A binder for this site on the AlpA family phage regulatory protein from Vibrio faces mixed chemistry: oily and aromatic side chains lie alongside charged residues and loops with exposed backbone. Covering such a surface means shedding water without leaving polar groups stranded.

The target sequence: MTDKNSKNTSLKHLPRTNPLLIRRKEIIELFGRSGSFVDSFIKKQEDFPKQVSYGCYSRKEVEEWLKNKGFL

The starting antibody Fv: VH: QVQLQQSGAEVKKPGESLKISCEASGYNSKVSEFGWVRQMPGKGLEWMGIISLVLDLSRYSPPFQGQVTITADRSITTAYLEWSSLKASDTAMYYCARGRFDRGGVILDPWGQGTLVTVSS VL: DIQMTQSPDSLAVSLGERATINCESSQTLLSSRVGKSVLAWYQQKPGQPPKLLISWASTRASGVPDRFSGSGSGTSFTLTISSLQAEDVAVYYCQQFLKTPYTFGQGTRLEIK

Computed backbone of the complex, before any changes:
């Protein structure tokens, strides 16, 4: 904690439930914030992966996006 | 328009701590990210890292990871750059800049006036 | 990490003439989701902080004169000043903002011949 500039300098590590897909609920849990906060944040990210179906995303693309932004 | 005001020049000795600041002001603009850039005397620009005020999350270029600490105070829209123990090689100009989202990219605009840090024995 | 290499390191150009500065990235900067290259150009005049000139390889920032233009895609990019003015004496930097760390080129010094 004290060896980092902020308390949440990296996203939480959660077990994957599906190796190909990630749901909105899992993304919210990764950020550790409210659903409305995460929804608003993602909406502002023009380059965030598009949903493959309602509330569902490519796990590979989301993880790649997080790595590119330095969140992983 | 957003304006960034950095704290004044510093003259320090090796081993001393230092925390410099960058305050955003201005009407009709929100600052969600601050970047820090080092420019050593006579050298080019080096991206040090960036902090998201929205996520409260800092990211560093590898040479700076563990060497400096980037923090912010969202209530006063101010970012900080901190050394726990300065070295002579930390002598440089330090710029802050607003990270501006542009279609998912983080562009540095505008920039602060810079803070000159001189570390000498 | 993505390496950014500029050329030339310095150049001198007569007033009113065209100046061309090149920037090459070690990896493609094309964002497939946005369809554009994630590259910016900055100008740093003597004794001043850097200033944004171009974003997304070719989009001029507000207040930047028309004589500044950016072109290129993928890994090769060019900043062009079509008719050099005295106030254009500066060091110019490219920067990628596709992947952290958001690296800069080493800079190109532009002088009046």
């Amino acid at each position: 904690m004290t060896d980092k500039n902020s308390k949440n300098t990296s996203l939480k590590h959660l077990p994957r439930t599906n190796p190909l897909l990630i749901r909105r609920k899992e993304i919210i849990e990764l950020f550790g914030r409210s659903g409305s906060f995460v929804d608003s944040f993602i909406k502002k990210q023009e380059d965030f992966p598009k949903q493959v179906s309602y509330g569902c995303y490519s796990r590979k693309e989301v993880e790649e996006w997080l790595k590119n932004k330095g969140f992983l | 328009q957003v304006q960034l005001q950095q704290s004044g020049a510093e003259v320090k000795k090796p081993g001393e701590s230092l925390k410099i600041s960058c305050e955003a002001s201005g009407y009709n603009s929100k600052v969600s990210e601050f970047g820090w850039v080092r420019q050593m005397p006579g050298k080019g620009l080096e991206w040090m890292g960036i902090i998201s005020l929205v996520l409260d999350l800092s990211r560093y270029s590898p040479p700076f990871q563990g060497q400096v600490t980037i923090t912010a105070d969202r209530s006063i829209t101010t970012a900080y750059l901190e050394w726990s123990s300065l070295k002579a090689s930390d002598t440089a100009m330090y710029y802050c800049a607003r990270g501006r989202f542009d279609r998912g990219g983080v562009i540095l605009d505008p920039w602060g006036q810079g803070t000159l840090v001189t570390v000498s024995s | 990490d993505i390496q950014m290499t500029q050329s030339p390191d310095s150049l001198a150009v007569s007033l009113g003439e065209r100046a061309t500065i090149n920037c090459e990235s070690s990896q493609t900067l094309l964002s497939s989701r946005v369809g554009k290259s994630v590259l910016a150009w900055y100008q740093q005049k003597p004794g001043q902080p850097p200033k944004l000139l171009i974003s997304w390889a070719s989009t001029r920032a507000s207040g930047v004169p028309d004589r500044f233009s950016g072109s290129g895609s993928g890994t090769s990019f060019t900043l062009t000043i079509s008719s050099l003015q005295a106030e254009d004496v500066a060091v110019y930097y490219c920067q990628q903002f596709l992947k952290t760390p958001y690296t800069f080129g080493q800079g190109t010094r532009l002088e009046i011949k």

The structures and the binding changes described here are all computed, not measured. H: marks the binder's heavy chain, L: its light chain, and unprefixed residues belong to the target. Numbering runs sequentially along each chain. Each variant makes one swap in the current lead, the best design so far.

Introduced into the starting design, H:S52T produces a large predicted gain in binding. This CDR-H2 serine has no steady target contact, whereas threonine, with its extra methyl group, rests against F41. The pose shifts: H:L55 reaches V38, H:L57 reaches F31, and the H:D56 backbone hydrogen-bonds to R33, while L:R33 stops packing against D47. The methyl probably helps seat the whole loop on the hydrophobic patch. The swap is carried forward.

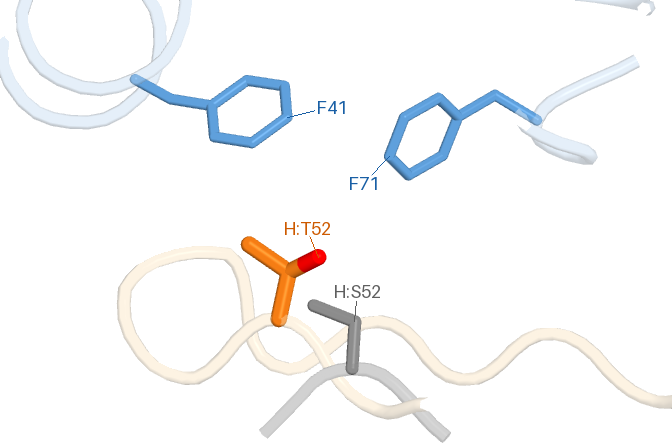
H:S52T near target F41 and F71, with the old side chain gray, the new one orange and target residues blue. Throughout, dashed lines are the polar contacts of just the one model drawn; a bond that most other predictions lack is treated as absent in the text.

The L:T100P swap severely compromises predicted affinity. In CDR-L3, threonine pairs backbone to backbone with N68, makes further hydrogen bonds to the N68 and G70 backbone, and lies against K69 and G70. With proline, no reliable pose emerges. Its ring removes the amide hydrogen and restricts the chain, which may prevent that pairing.

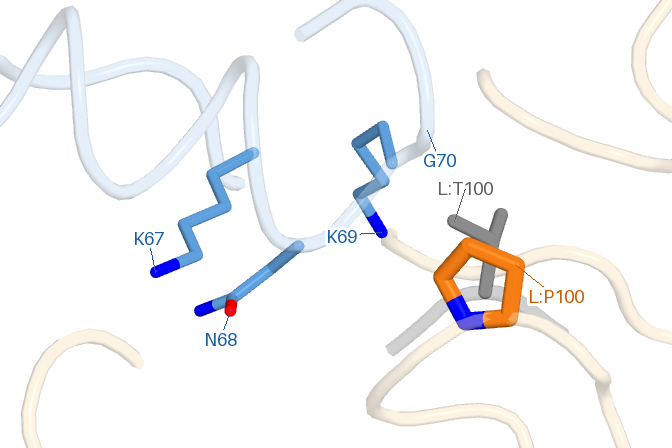
L:T100P beside target K67, N68, K69 and G70.

Put simply, L:K36G is expected to make this binder stick more tightly. Neither residue at this CDR-L1 position contacts the target consistently, and the only change elsewhere is that H:R103 stops packing against E46. The contacts do not explain the gain, though glycine may let the loop relax. This variant becomes the current lead.

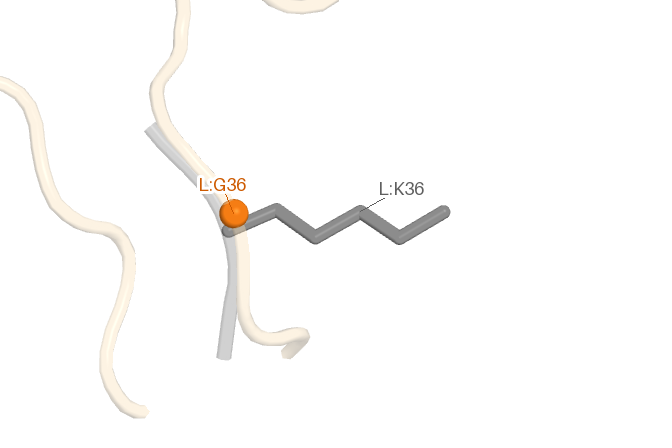
L:K36G, with no target residue close enough to draw.

In the current lead, H:L55A produces a large loss in modelled binding. This CDR-H2 leucine nestles among F31, F37, V38, F41 and F71. Alanine keeps the backbone hydrogen bond to R33 but reaches only F37 in that cluster. H:D56 also loses its bond to R33, and H:Y101's predecessor is affected too, as H:F101 leaves K44. A methyl group is probably too small to fill the hollow.

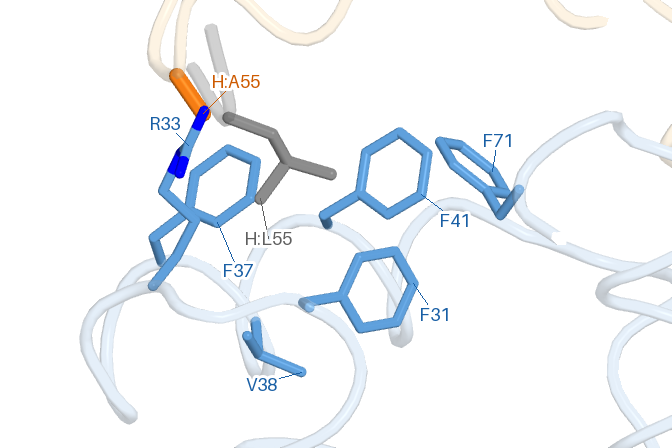
H:L55A among target F31, R33, F37, V38, F41 and F71.

The H:R103S swap sharply lowers predicted affinity. This CDR-H3 arginine only grazes E46, and serine makes no lasting contact. The changes lie nearby: H:F101 leaves F41 and Q45, and H:G104 loses its backbone hydrogen bond to K69, although L:Y102 gains a bond to the N68 backbone. Arginine may support the loop's shape or offer longer-range attraction to the acidic target loop.

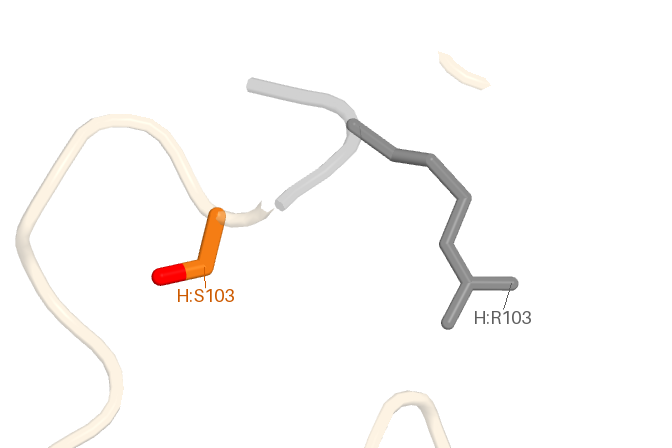
H:R103S, with the old binder laid onto the new pose and no target residue near enough to draw.

H:L57V is predicted to make the binder stick less tightly. Leucine in CDR-H2 lies against F31, R33 and F71; the shorter valine keeps only F71 of these and picks up M1. The backbone hydrogen bond to R33 made by H:D56 gives way to one from H:V54. Reach, as well as oiliness, seems to matter here.

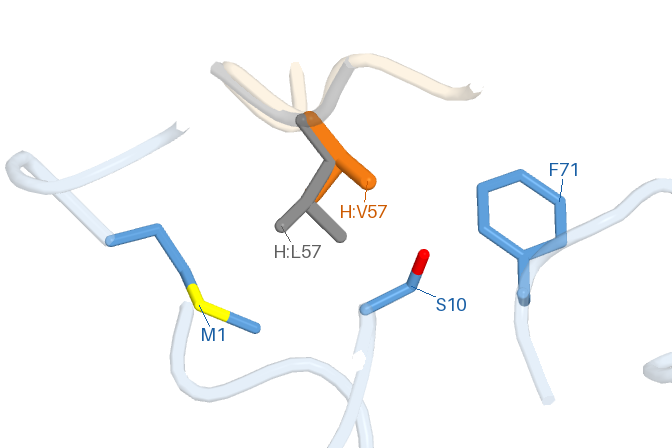
H:L57V near target M1, S10 and F71, with the old binder laid onto the new pose.

Introduced into the current lead, H:F101Y produces a gain in computed binding. The CDR-H3 ring stays against K44 and Q45 but gives up F41. A hydroxyl may suit these polar neighbours, but no new hydrogen bond appears, so the contacts leave the gain unexplained. The swap is carried forward.

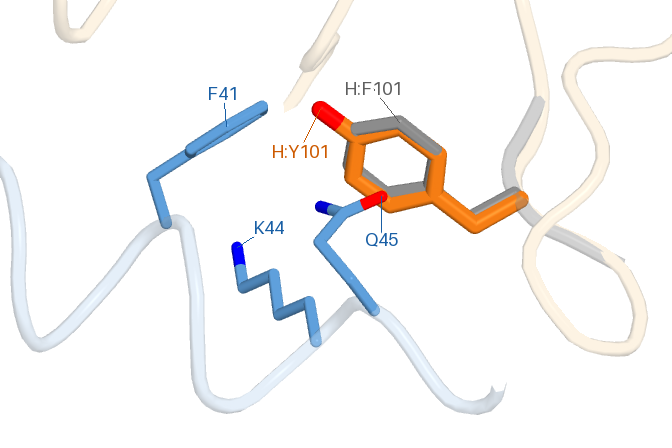
H:F101Y beside target F41, K44 and Q45.

The H:D56M swap badly compromises predicted affinity. Aspartate's contact is a backbone hydrogen bond to R33, which methionine could in principle also make, yet the variant has no dependable pose. Aspartate may stabilise the CDR-H2 turn, or its charge may complement R33.

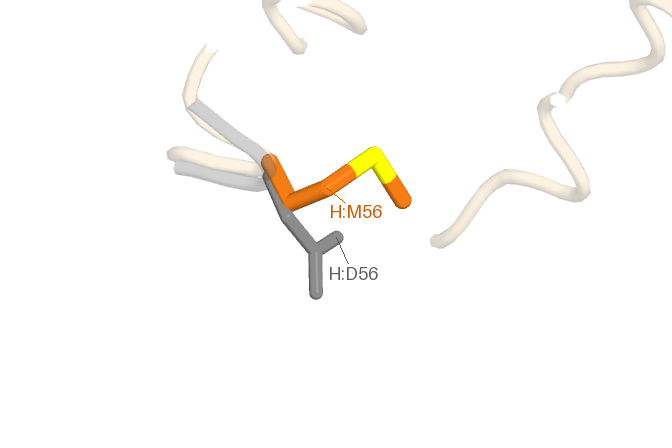
H:D56M laid onto the earlier design's pose, with no target residue close enough to draw.

Put simply, H:L55E makes the modelled binder stick far less tightly. Glutamate forms a salt bridge with R33 and touches F37, but abandons F31, V38, F41 and F71. The hydrogen bonds from H:D56 to R33 and H:R59 to K69 also disappear. As with alanine, the likely cost is lost hydrophobic packing, and a salt bridge does not repay it.

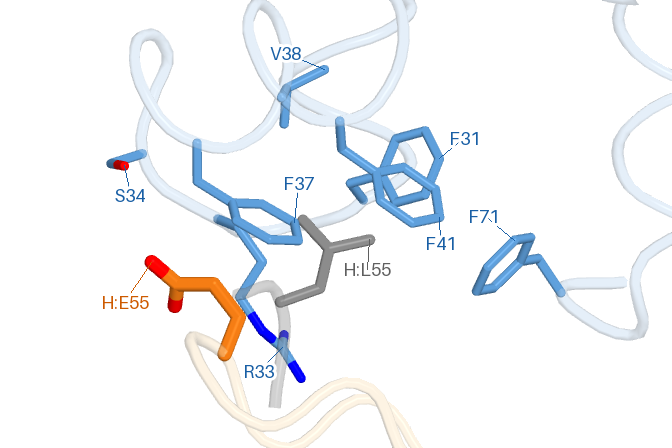
H:L55E among target F31, R33, S34, F37, V38, F41 and F71.

Placed in the current lead, H:T52R produces a large predicted loss in binding. Threonine sits against F41, while the arginine variant cannot be placed with confidence. A long, charged side chain probably does not fit where a small one tucks against an aromatic ring.

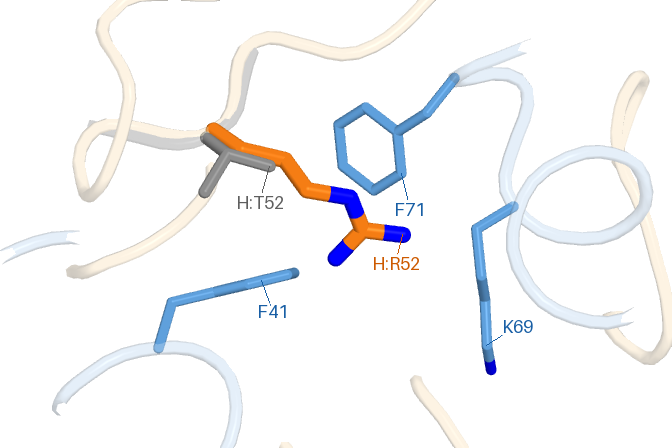
H:T52R laid onto the earlier design's pose, near target F41, K69 and F71.

The H:Y101D swap reduces expected affinity. Tyrosine lies against K44 and Q45, which aspartate scarcely reaches. An acid beside a lysine looks attractive, but no salt bridge forms, and a broad ring appears to serve better.

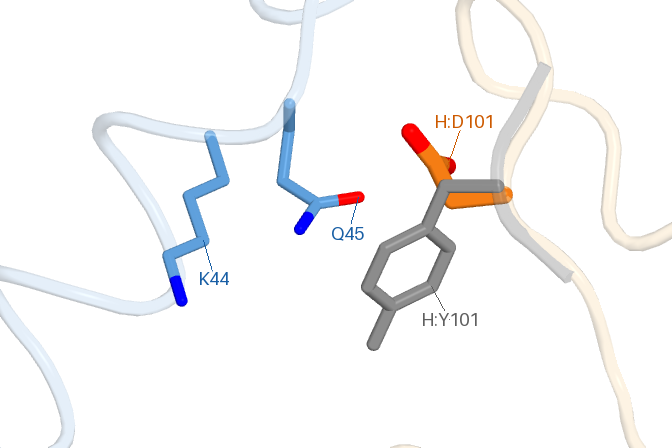
H:Y101D near target K44 and Q45, with the old binder laid onto the new pose.

H:R103L is predicted to make the binder stick much less tightly. Arginine brushes E46 and D47, and leucine brushes only E46. New contacts elsewhere, including a hydrogen bond from H:S32 to K44, do not compensate. Since both a small polar and a hydrophobic replacement fare poorly, arginine's charge or length probably matters, though its sparse contacts cannot settle why.

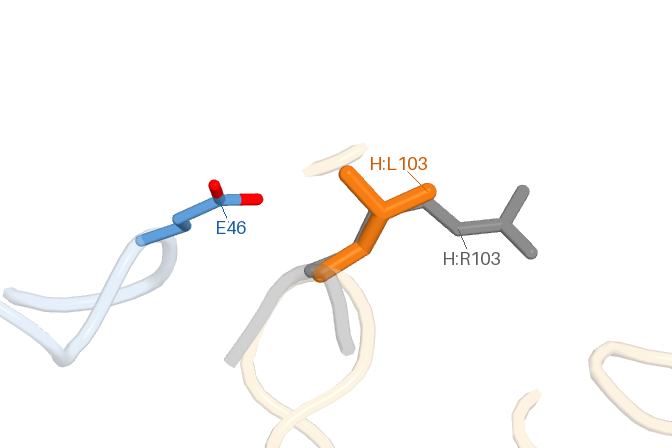
H:R103L near target E46, with the old binder laid onto the new pose.

Introduced into the current lead, L:T100I produces no net change in predicted binding. Isoleucine loses threonine's additional hydrogen bonds to N68 and G70 but keeps the backbone pairing with N68 and the packing on K69 and G70. Read alongside proline, this suggests that the backbone matters more than the hydroxyl. The lead keeps threonine.

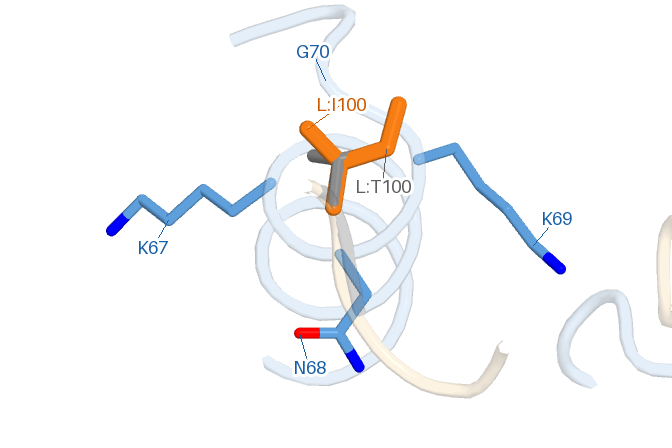
L:T100I beside target K67, N68, K69 and G70.

The H:V54I swap spares modelled affinity. Valine in CDR-H2 touches F37 and F41, and isoleucine only F37. The extra carbon seems tolerated without adding anything, and valine stays.

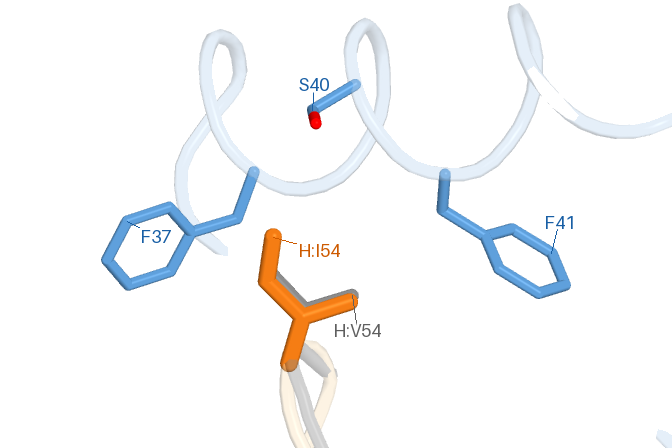
H:V54I near target F37, S40 and F41.

Put simply, H:L55I is expected to leave the binder sticking about as before. Isoleucine retains leucine's contacts with F31, V38, F41 and F71 and the backbone bond to R33, and adds F37. Unlike alanine or glutamate, it offers the same hydrophobic bulk, which probably explains the tie. Leucine stays.

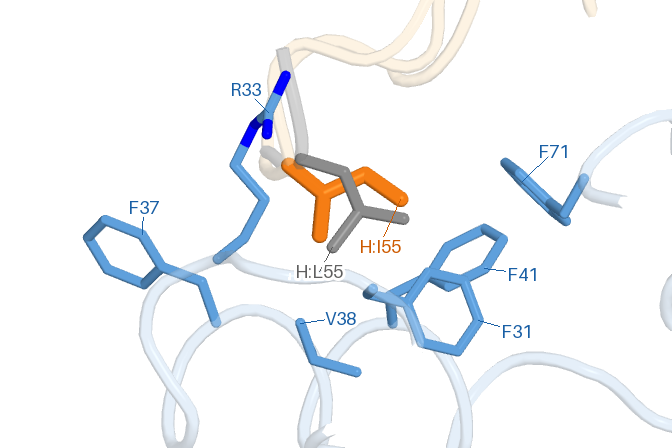
H:L55I among target F31, R33, F37, V38, F41 and F71.

In the current lead, L:L98R produces no appreciable change in computed binding. Both side chains only skim N68, so this CDR-L3 position probably lies too far out for its chemistry to count. The swap is not kept.

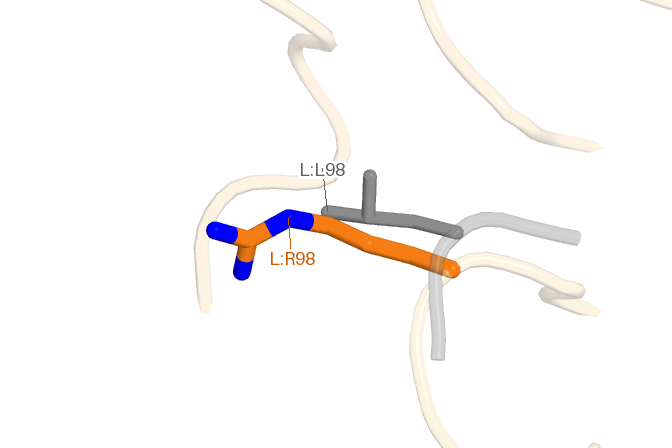
L:L98R, with no target residue close enough to draw.

The best design overall carries H:S52T, L:K36G and H:F101Y. Its modelled interface is confident, and it is predicted to bind far better than the start.

Its sequence: VH: QVQLQQSGAEVKKPGESLKISCEASGYNSKVSEFGWVRQMPGKGLEWMGIITLVLDLSRYSPPFQGQVTITADRSITTAYLEWSSLKASDTAMYYCARGRYDRGGVILDPWGQGTLVTVSS VL: DIQMTQSPDSLAVSLGERATINCESSQTLLSSRVGGSVLAWYQQKPGQPPKLLISWASTRASGVPDRFSGSGSGTSFTLTISSLQAEDVAVYYCQQFLKTPYTFGQGTRLEIK

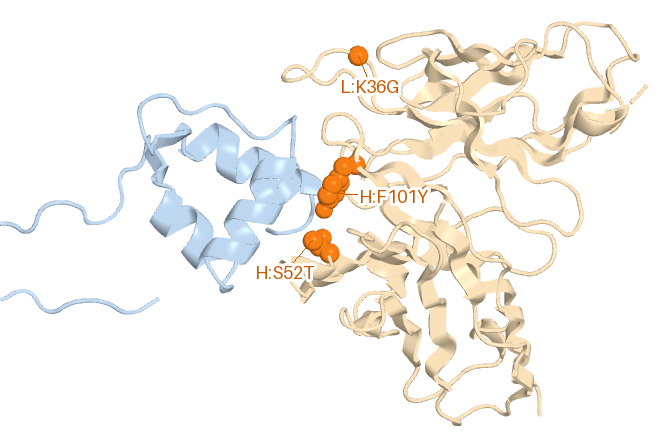
The final complex, with the target pale blue, the binder pale orange and side chains that differ from the start as orange spheres.

The predictions favor a binder that covers the target's F31, F37, V38, F41 and F71 patch with CDR-H2: a compact threonine at H:52, leucine or isoleucine at H:55, valine or isoleucine at H:54, and leucine's reach at H:57. Around that core, they favor a ring at H:101, preferably tyrosine, against K44 and Q45. Backbone hydrogen bonds hold the edges, from H:L55 and H:D56 to R33, from H:G104 to K69, and from L:100, as threonine or isoleucine, to N68.

They also favor keeping aspartate at H:56 and arginine at H:103, and placing glycine at L:36, despite little direct side-chain contact. They argue against shrinking H:55 or H:57, putting an acid at H:55 or H:101, crowding H:52 with arginine, and placing proline at L:100.